# Editing a nanobody against a DUF2188 domain-containing protein

The target was a DUF2188 domain-containing protein from Halieaceae.

Target sequence: MTDVYVIRNQLGHYWGKSKAWVSGSEPKKVLRTKHEDEAVNTLFELSSKDVELRGAVVSAELSERGEPIVEVSAVPLPSAEDDIEAGEPEAIVEVEPAPTLQPETN

Starting nanobody, numbered sequentially rather than by an antibody scheme: QLQLVESGGGLVQAGGSLRLSCTASGRTSYSGWFRQGPGKEREFVARINSISGSTYYADSVKGRFTISRDNAKNTLYLQMNSLKSEDTAVYYCAALPLRLLPYEVRLLSWGKGTRVTVSS

Predicted starting complex, target first:
């Protein structure tokens, strides 16, 4: 039974192999290291690039399939690409072609 | 959670030396220094494993800066030699507490910083 180290942020997300935060719902995507020094170095690098990061080093057990056992966060990933993809302002504007160029009641 | 207090900042001429200190409210396992210069992003400077003494330095300071610690005093040091104007920054101490329990979540704690100005 071997422990590994993972990096968790203030939202309960984990630093992923893809160099992005992941929720932990797919443990295979979570970056893990056998040596704490490696996890600490990674946390230090992340913290230098993101002053809002409140990061932690967490040791985790490996499952029988060799993946880290981690607590899965219910907090959604804060992706700006998802917000841009949603494009909610333009969609709402398109549905409201109200002729409110001016209040008719001048 | 750890409290960290930096000291030792000041004004120094290029080519000079300065020693920073950071006192922690408790025992640490890993600690290090970061800095943020005017109009720049915060960058890593140096890290030490307070237990083993193993160190790691950013390329920009390797050979000029030395990180060390005094575990009895819960104090981290940064000896800065051959200072350059680009070393002007607010220097921050950061540390992880000593692990006391299995699977403990250990939050990286930060000090408020100490200002170093290198004049030409």
């Amino acid at each position: 039974m071997t422990d590994v180290y993972v990096i968790r942020n203030q939202l309960g997300h984990y630093w992923g192999k893809s160099k992005a935060w992941v929720s932990g719902s797919e443990p295979k995507k979570v970056l893990r290291t056998k040596h704490e020094d490696e996890a600490v170095n990674t946390l230090f690098e992340l913290s230098s690039k993101d002053v809002e990061l409140r990061g932690a080093v967490v040791s985790a057990e490996l499952s029988e399939r060799g993946e880290p056992i981690v607590e899965v966060s219910a907090v959604p990933l804060p992706s700006a690409e998802d917000d841009i993809e949603a494009g909610e302002p333009e969609a709402i504007v398109e549905v409201e072609p109200a002729p409110t160029l001016q209040p008719e009641t001048n | 959670q750890l409290q960290l207090v930096e000291s030792g900042g000041g004004l120094v001429q290029a080519g000079g030396s300065l020693r920073l200190s950071c006192t922690a409210s408790g025992r640490t396992s890993y600690s290090g220094w970061f800095r943020q210069g005017p109009g720049k992003e915060r960058e890593f400077v140096a890290r030490i494993n307070s237990i083993s003494g193993s160190t790691y330095y950013a390329d920009s300071v390797k050979g000029r800066f030395t990180i060390s610690r005094d575990n009895a005093k819960n104090t981290l040091y940064l000896q800065m030699n051959s200072l350059k104007s680009e070393d002007t920054a607010v220097y921050y101490c950061a540390a992880l507490p000593l692990r006391l329990l299995p699977y403990e979540v250990r939050l990286l704690s930060w000090g408020k910083g100490t200002r170093v100005t290198v004049s030409s």

Binding was never measured, and every structure and outcome here came from computational prediction.

## Mutant 1: E104P and R106N

With E104P and R106N made in CDR3, recognition of the target was predicted to deteriorate relative to the starting design, the first incumbent. Binder Arg106 had formed a salt bridge with target Glu36 and a backbone hydrogen bond with target Val57. Asn106 kept neither, and Pro104 lost the glutamate's faint contact with that valine. Disrupted pairing with the target's strand was a plausible cause, though neither edit was tested alone.

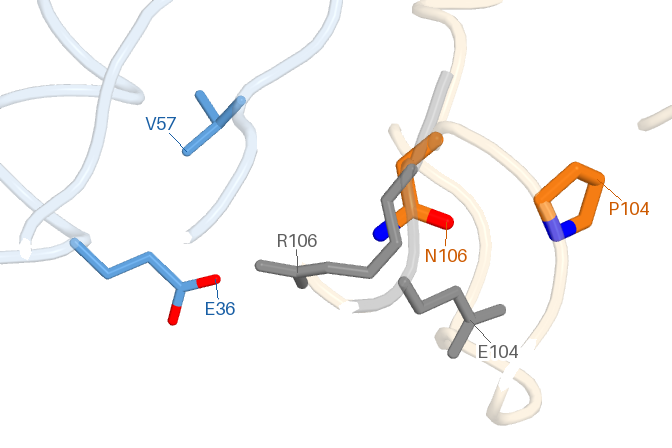
R106N and E104P near target Glu36 and Val57, with old side chains gray, new ones orange and target residues blue. Throughout, dashed lines are the polar contacts of just the one model drawn; only those that persist from model to model count as bonds in the text.

## Mutant 2: I51G and L107E

For I51G with L107E, the computed verdict was roughly neutral, so the incumbent stayed. Binder position 51, in CDR2, had no consistent target contact before or after. In CDR3, Leu107 had rested against target Arg54, whereas Glu107 only grazed that residue and its loop. Placing an acid near an arginine did not produce a salt bridge.

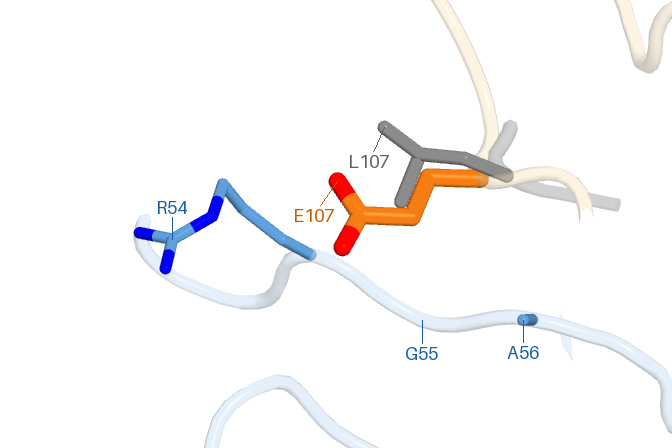
L107E beside target Arg54, Gly55 and Ala56.

## Mutant 3: Y30R and R47T

With Y30R and R47T, the modelled complex seemed far more loosely bound. Binder Tyr30, in CDR1, had lain across Glu36, Asp37 and Val40 of the target helix, hydrogen bonding to Asp37. Binder Arg47, at the start of CDR2, had bonded to target Asn41 and leaned on target Phe44. The mutant could not be placed reliably, perhaps because two holds on one helix changed together.

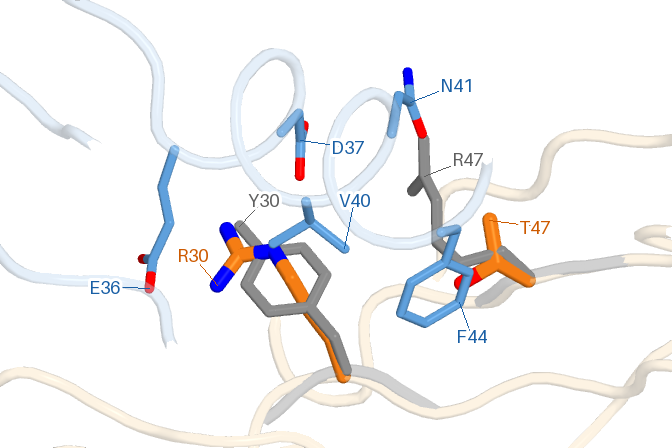
Y30R and R47T overlaid on the incumbent's pose, with target Glu36, Asp37, Val40, Asn41 and Phe44.

## Mutant 4: R99I and L108I

The CDR3 edits R99I and L108I were predicted to leave the nanobody much less able to bind. Binder Arg99 had only brushed target Tyr5 and Ser59, but Leu108 had nestled against target Leu43 and Phe44 while its backbone bonded to target Gly55. Isoleucine branches closer to the backbone than leucine and may have fitted that spot badly. This remained a guess, given the second edit and the lack of a trustworthy pose.

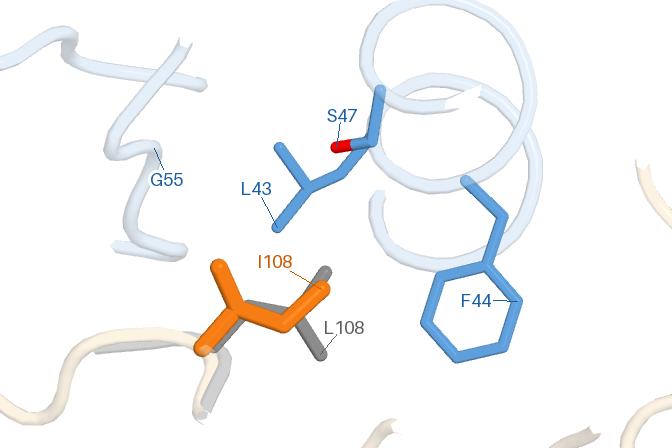
L108I overlaid on the incumbent's pose, with target Leu43, Phe44, Ser47 and Gly55.

## Mutant 5: Y30R and L96R

The Y30R and L96R mutant showed far poorer predicted binding. Binder Leu96, early in CDR3, had touched both Val40 on the target's helix and Val57 on its strand. A charge between two valines would probably be costly to bury, and the binder's Tyr30 ring was gone too. The new arrangement was too uncertain to read contacts from.

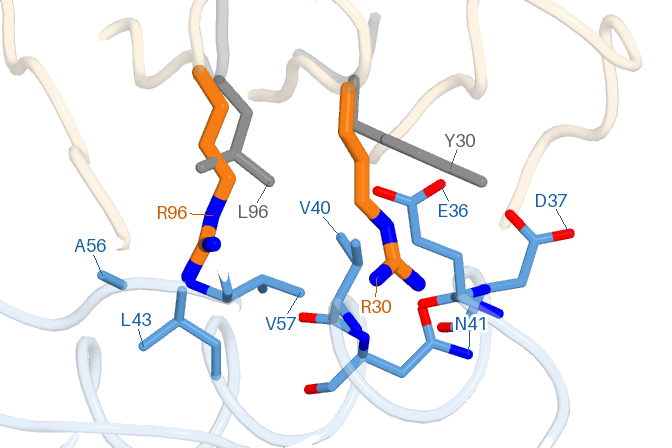
Y30R and L96R overlaid on the incumbent's pose, near target Glu36, Asp37, Val40 and Val57.

## Mutant 6: Y30R and R99L

Following Y30R and R99L, the target was expected to be bound far worse than by the incumbent. No dependable pose emerged. Arginine at binder position 30 might look attractive beside the target's acidic Glu36 and Asp37, but it had now fared badly with three different partner edits. That suggested opposite charge was a poor substitute for the tyrosine's flat ring and hydroxyl.

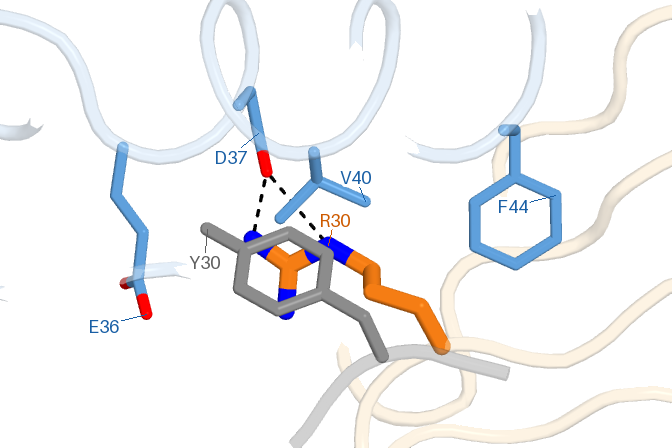
Y30R with target Glu36, Asp37, Val40 and Phe44.

## Mutant 7: Y30L and R99H

Once Y30L and R99H were made, predicted recognition deteriorated sharply. Leucine kept binder position 30 hydrophobic but could not hydrogen bond to target Asp37, and the nanobody found no convincing placement. Hydrophobicity alone seemed insufficient there, although replacing the lightly engaged binder Arg99 could also have contributed.

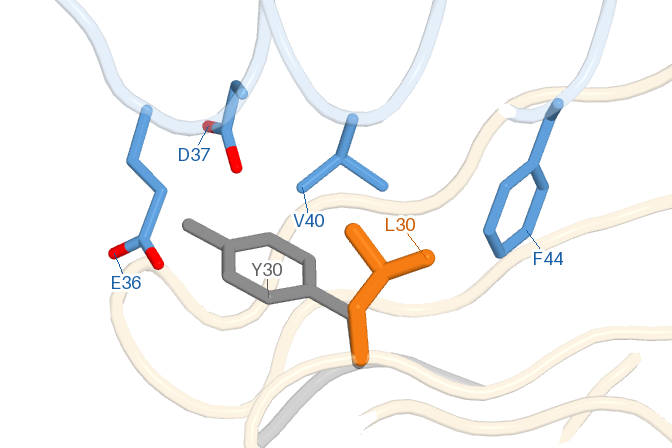
Y30L overlaid on the incumbent's pose, with target Glu36, Asp37, Val40 and Phe44.

## Mutant 8: G32D and R99V

For G32D with R99V, the computed verdict was a loss. At the end of CDR1, binder Asp32 pressed against target Phe44, which the glycine had hardly reached, while Val99 lost the arginine's light contacts. Binder Ala94 also met that target ring, but binder Phe44 and Arg47 stopped packing against it. The aspartate may have crowded a hydrophobic patch with a poorly accommodated charge.

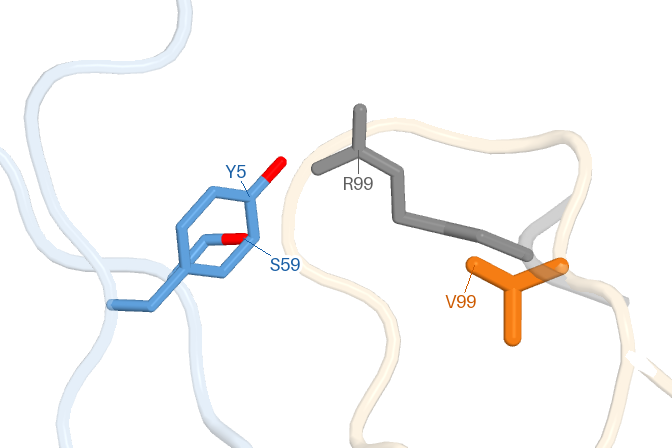
R99V with target Tyr5 and Ser59.

## Mutant 9: Y30M and L96A

With Y30M and L96A, the complex seemed much more loosely bound in the prediction, and its geometry was unreliable. Methionine lacked the ring and hydroxyl that binder Tyr30 had presented to the target helix. Alanine was probably too short to span target Val40 and Val57 as Leu96 had. Either change could have accounted for the drop.

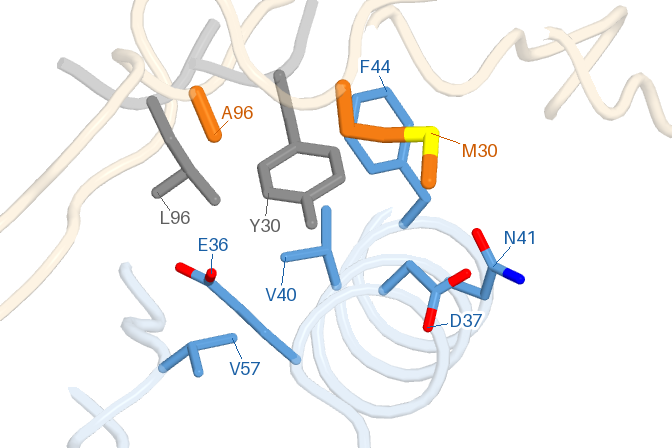
Y30M and L96A near target Glu36, Asp37, Val40 and Val57.

## Mutant 10: R47F and Y103N

R47F with Y103N was predicted to leave the nanobody less able to bind. Binder Phe47 still lay against target Phe44 but had no polar group to keep the hydrogen bond to target Asn41. In CDR3, Tyr103 had packed against and bonded to target Asp3 and Glu61, whereas Asn103 offered only a backbone hydrogen bond to target Ser59. The polar contacts lost at either site may have mattered.

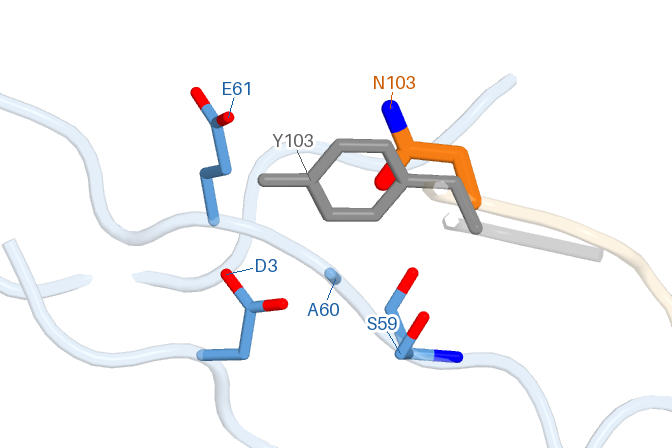
Y103N with target Asp3, Ser59, Ala60 and Glu61.

## Mutant 11: G32E and L107I

The G32E and L107I mutant showed poorer computed binding, leaving the starting design as the incumbent. Binder Gly32 had sat close to target Phe44 and Leu107 against target Arg54, but their replacements could not be located with confidence. A second setback with an acid at position 32 hinted that size or charge was unwelcome there, without clearing L107I.

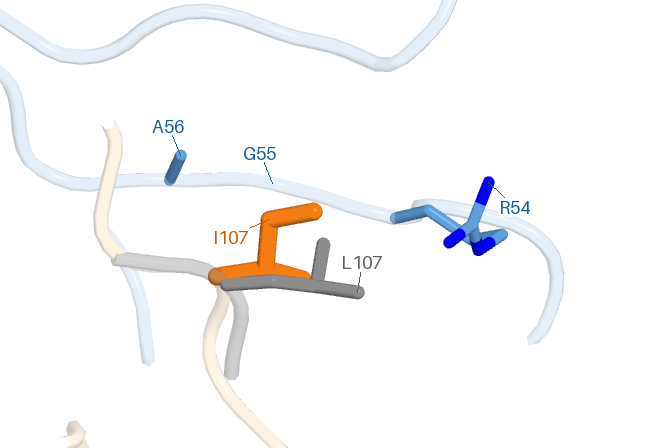
L107I with target Arg54, Gly55 and Ala56.

## Mutant 12: R47Y and Y103S

Following R47Y and Y103S, the target was predicted to be bound far better than by the incumbent, and both edits were carried forward. Binder Tyr47 preserved the hydrogen bond to target Asn41 while spreading across Val40, Asn41 and Phe44 of the helix. Nearby, binder Asn49 and Tyr56 gained hydrogen bonds to target Asp37. Ser103 gave up the old tyrosine's bonds and merely skimmed target Ser59 and Glu61.

The comparison with mutant 10 was instructive: phenylalanine supplied a ring, whereas tyrosine supplied a ring and a hydroxyl for a surface that mixed hydrophobic and polar groups. That was a plausible explanation, but the two mutants also differed at position 103, so the gain belonged to the pair.

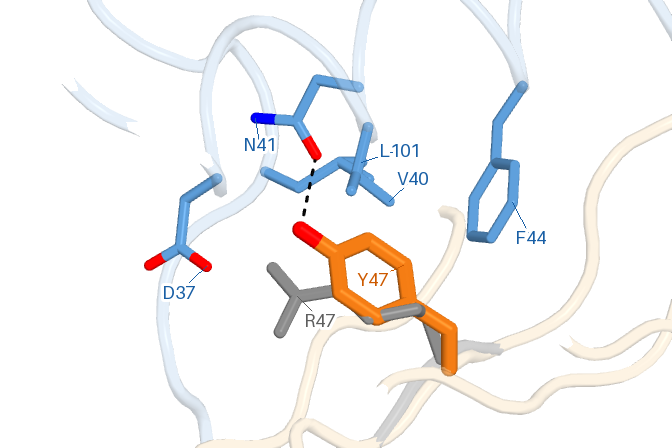
R47Y with the old binder overlaid on the new pose, near target Asp37, Val40, Asn41, Phe44 and Leu101.

## Mutant 13: R99S and S103Q

With R99S and S103Q made in the new incumbent, recognition was expected to deteriorate greatly. Binder Arg99 had by now formed a hydrogen bond with target Tyr5, and Ser99 made no lasting contact. Gln103 gained a bond to target Asp3, but binder Leu96 left target Val57 and binder Glu104 lost its backbone pairing with target Ser59. The added bond apparently could not offset a loosening of CDR3 along the strand.

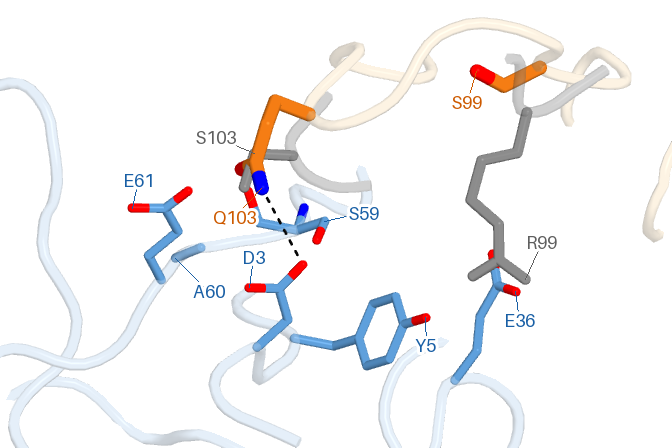
S103Q and R99S near target Asp3, Tyr5, Ser59 and Glu61.

## Mutant 14: P102G and R106M

For P102G with R106M, the computed verdict was about neutral, and neither edit was kept. Binder Gly102 shed the proline's marginal contacts with target Asp3 and Ser59. Met106 lost the salt bridge to target Glu36, yet packed against it and target Val57 and retained the backbone bond to that valine. Set beside mutant 1, this suggested that backbone pairing and a long side chain mattered more here than charge.

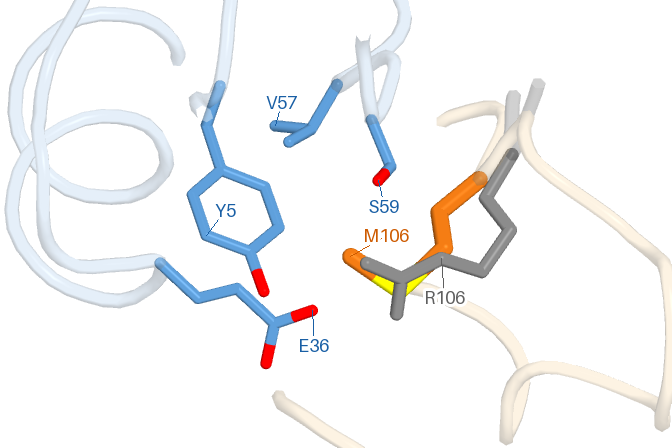
R106M with target Tyr5, Glu36, Val57 and Ser59.

## Mutant 15: P102G and E104P

With P102G and E104P, the modelled complex seemed more tightly bound, and this mutant became the incumbent. Binder Gly102 again had no persistent target contact. Pro104 kept the backbone hydrogen bond to target Ser59 and added packing against it. Proline can still accept such a bond through its carbonyl, and its ring may have steadied this stretch while the glycine relaxed the preceding one.

E104P had also appeared in mutant 1, with a different partner and parent. The earlier loss was therefore no proof that the position rejected proline.

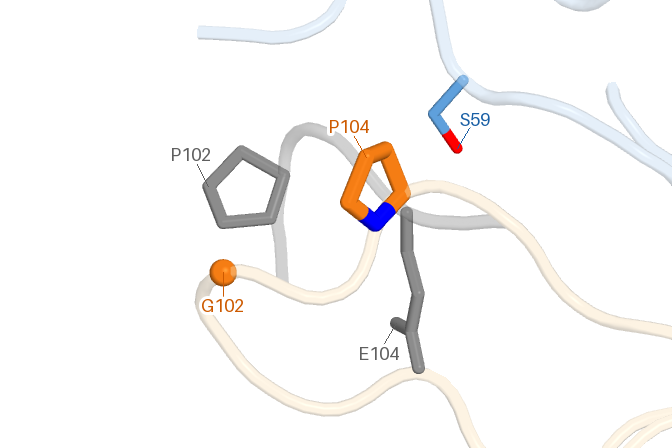
E104P and P102G with target Ser59.

## Mutant 16: V105E and L107E

V105E with L107E was predicted to leave the nanobody less able to bind, so the incumbent stood. Binder Val105 had rested on target Arg8 and Val58. Glu105 formed a salt bridge with that arginine and packed against target Ala56 and Val58. However, Glu107 made only glancing contact with target Arg54, and binder Leu96 lost target Val57.

L107E had been tolerated in mutant 2, which cast some suspicion on V105E or on having two acids close together. The salt bridge may not have repaid the cost of pulling a charge out of water.

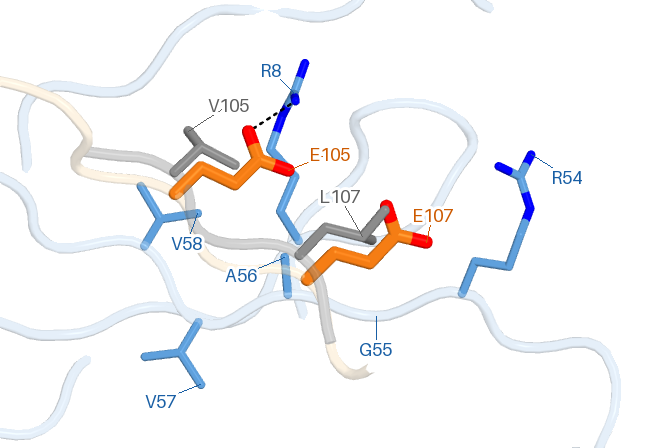
V105E and L107E near target Arg8, Arg54, Ala56 and Val58.

## The best design and what this target wants

Mutant 15 was the best overall, with far better predicted binding than the start. It carried R47Y, P102G, Y103S and E104P.

Final sequence: QLQLVESGGGLVQAGGSLRLSCTASGRTSYSGWFRQGPGKEREFVAYINSISGSTYYADSVKGRFTISRDNAKNTLYLQMNSLKSEDTAVYYCAALPLRLLGSPVRLLSWGKGTRVTVSS

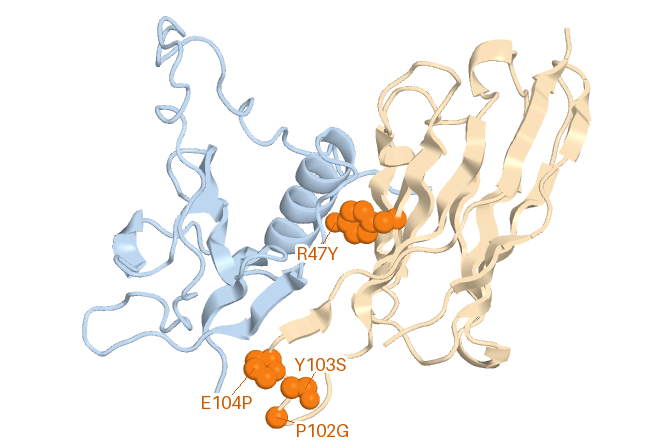
The whole final complex, with the target pale blue, the binder pale orange and side chains that differ from the start as orange spheres.

Against the target helix, the predictions favored side chains that could both pack and hydrogen bond: binder Tyr30 at target Asp37, and Tyr47 at target Asn41. Binder Asn49 and Tyr56 added bonds to Asp37, while binder Phe34, Phe44, Tyr47 and Leu108 surrounded the target's Phe44. The final model also had binder Thr55, Tyr57 and Lys62 meeting Glu104 in the target's tail, but no edit tested those positions.

Along the target strand and adjoining loop, the predictions favored backbone pairing from binder Pro104, Arg106 and Leu108 to target Ser59, Val57 and Gly55, respectively. Hydrophobic binder residues at 96, 105 and 107 supported it. Glycine at 102 worked together with proline at 104, serine sufficed at 103, and methionine appeared tolerable at 106.

The predictions disfavored mutants that replaced binder Tyr30, Leu96, Arg99 or Leu108, or put acids at 32 or 105. Because every edit came in a pair, these were cautions rather than separately established rules. A new salt bridge or hydrogen bond did not guarantee better predicted binding when existing packing or backbone pairing was lost.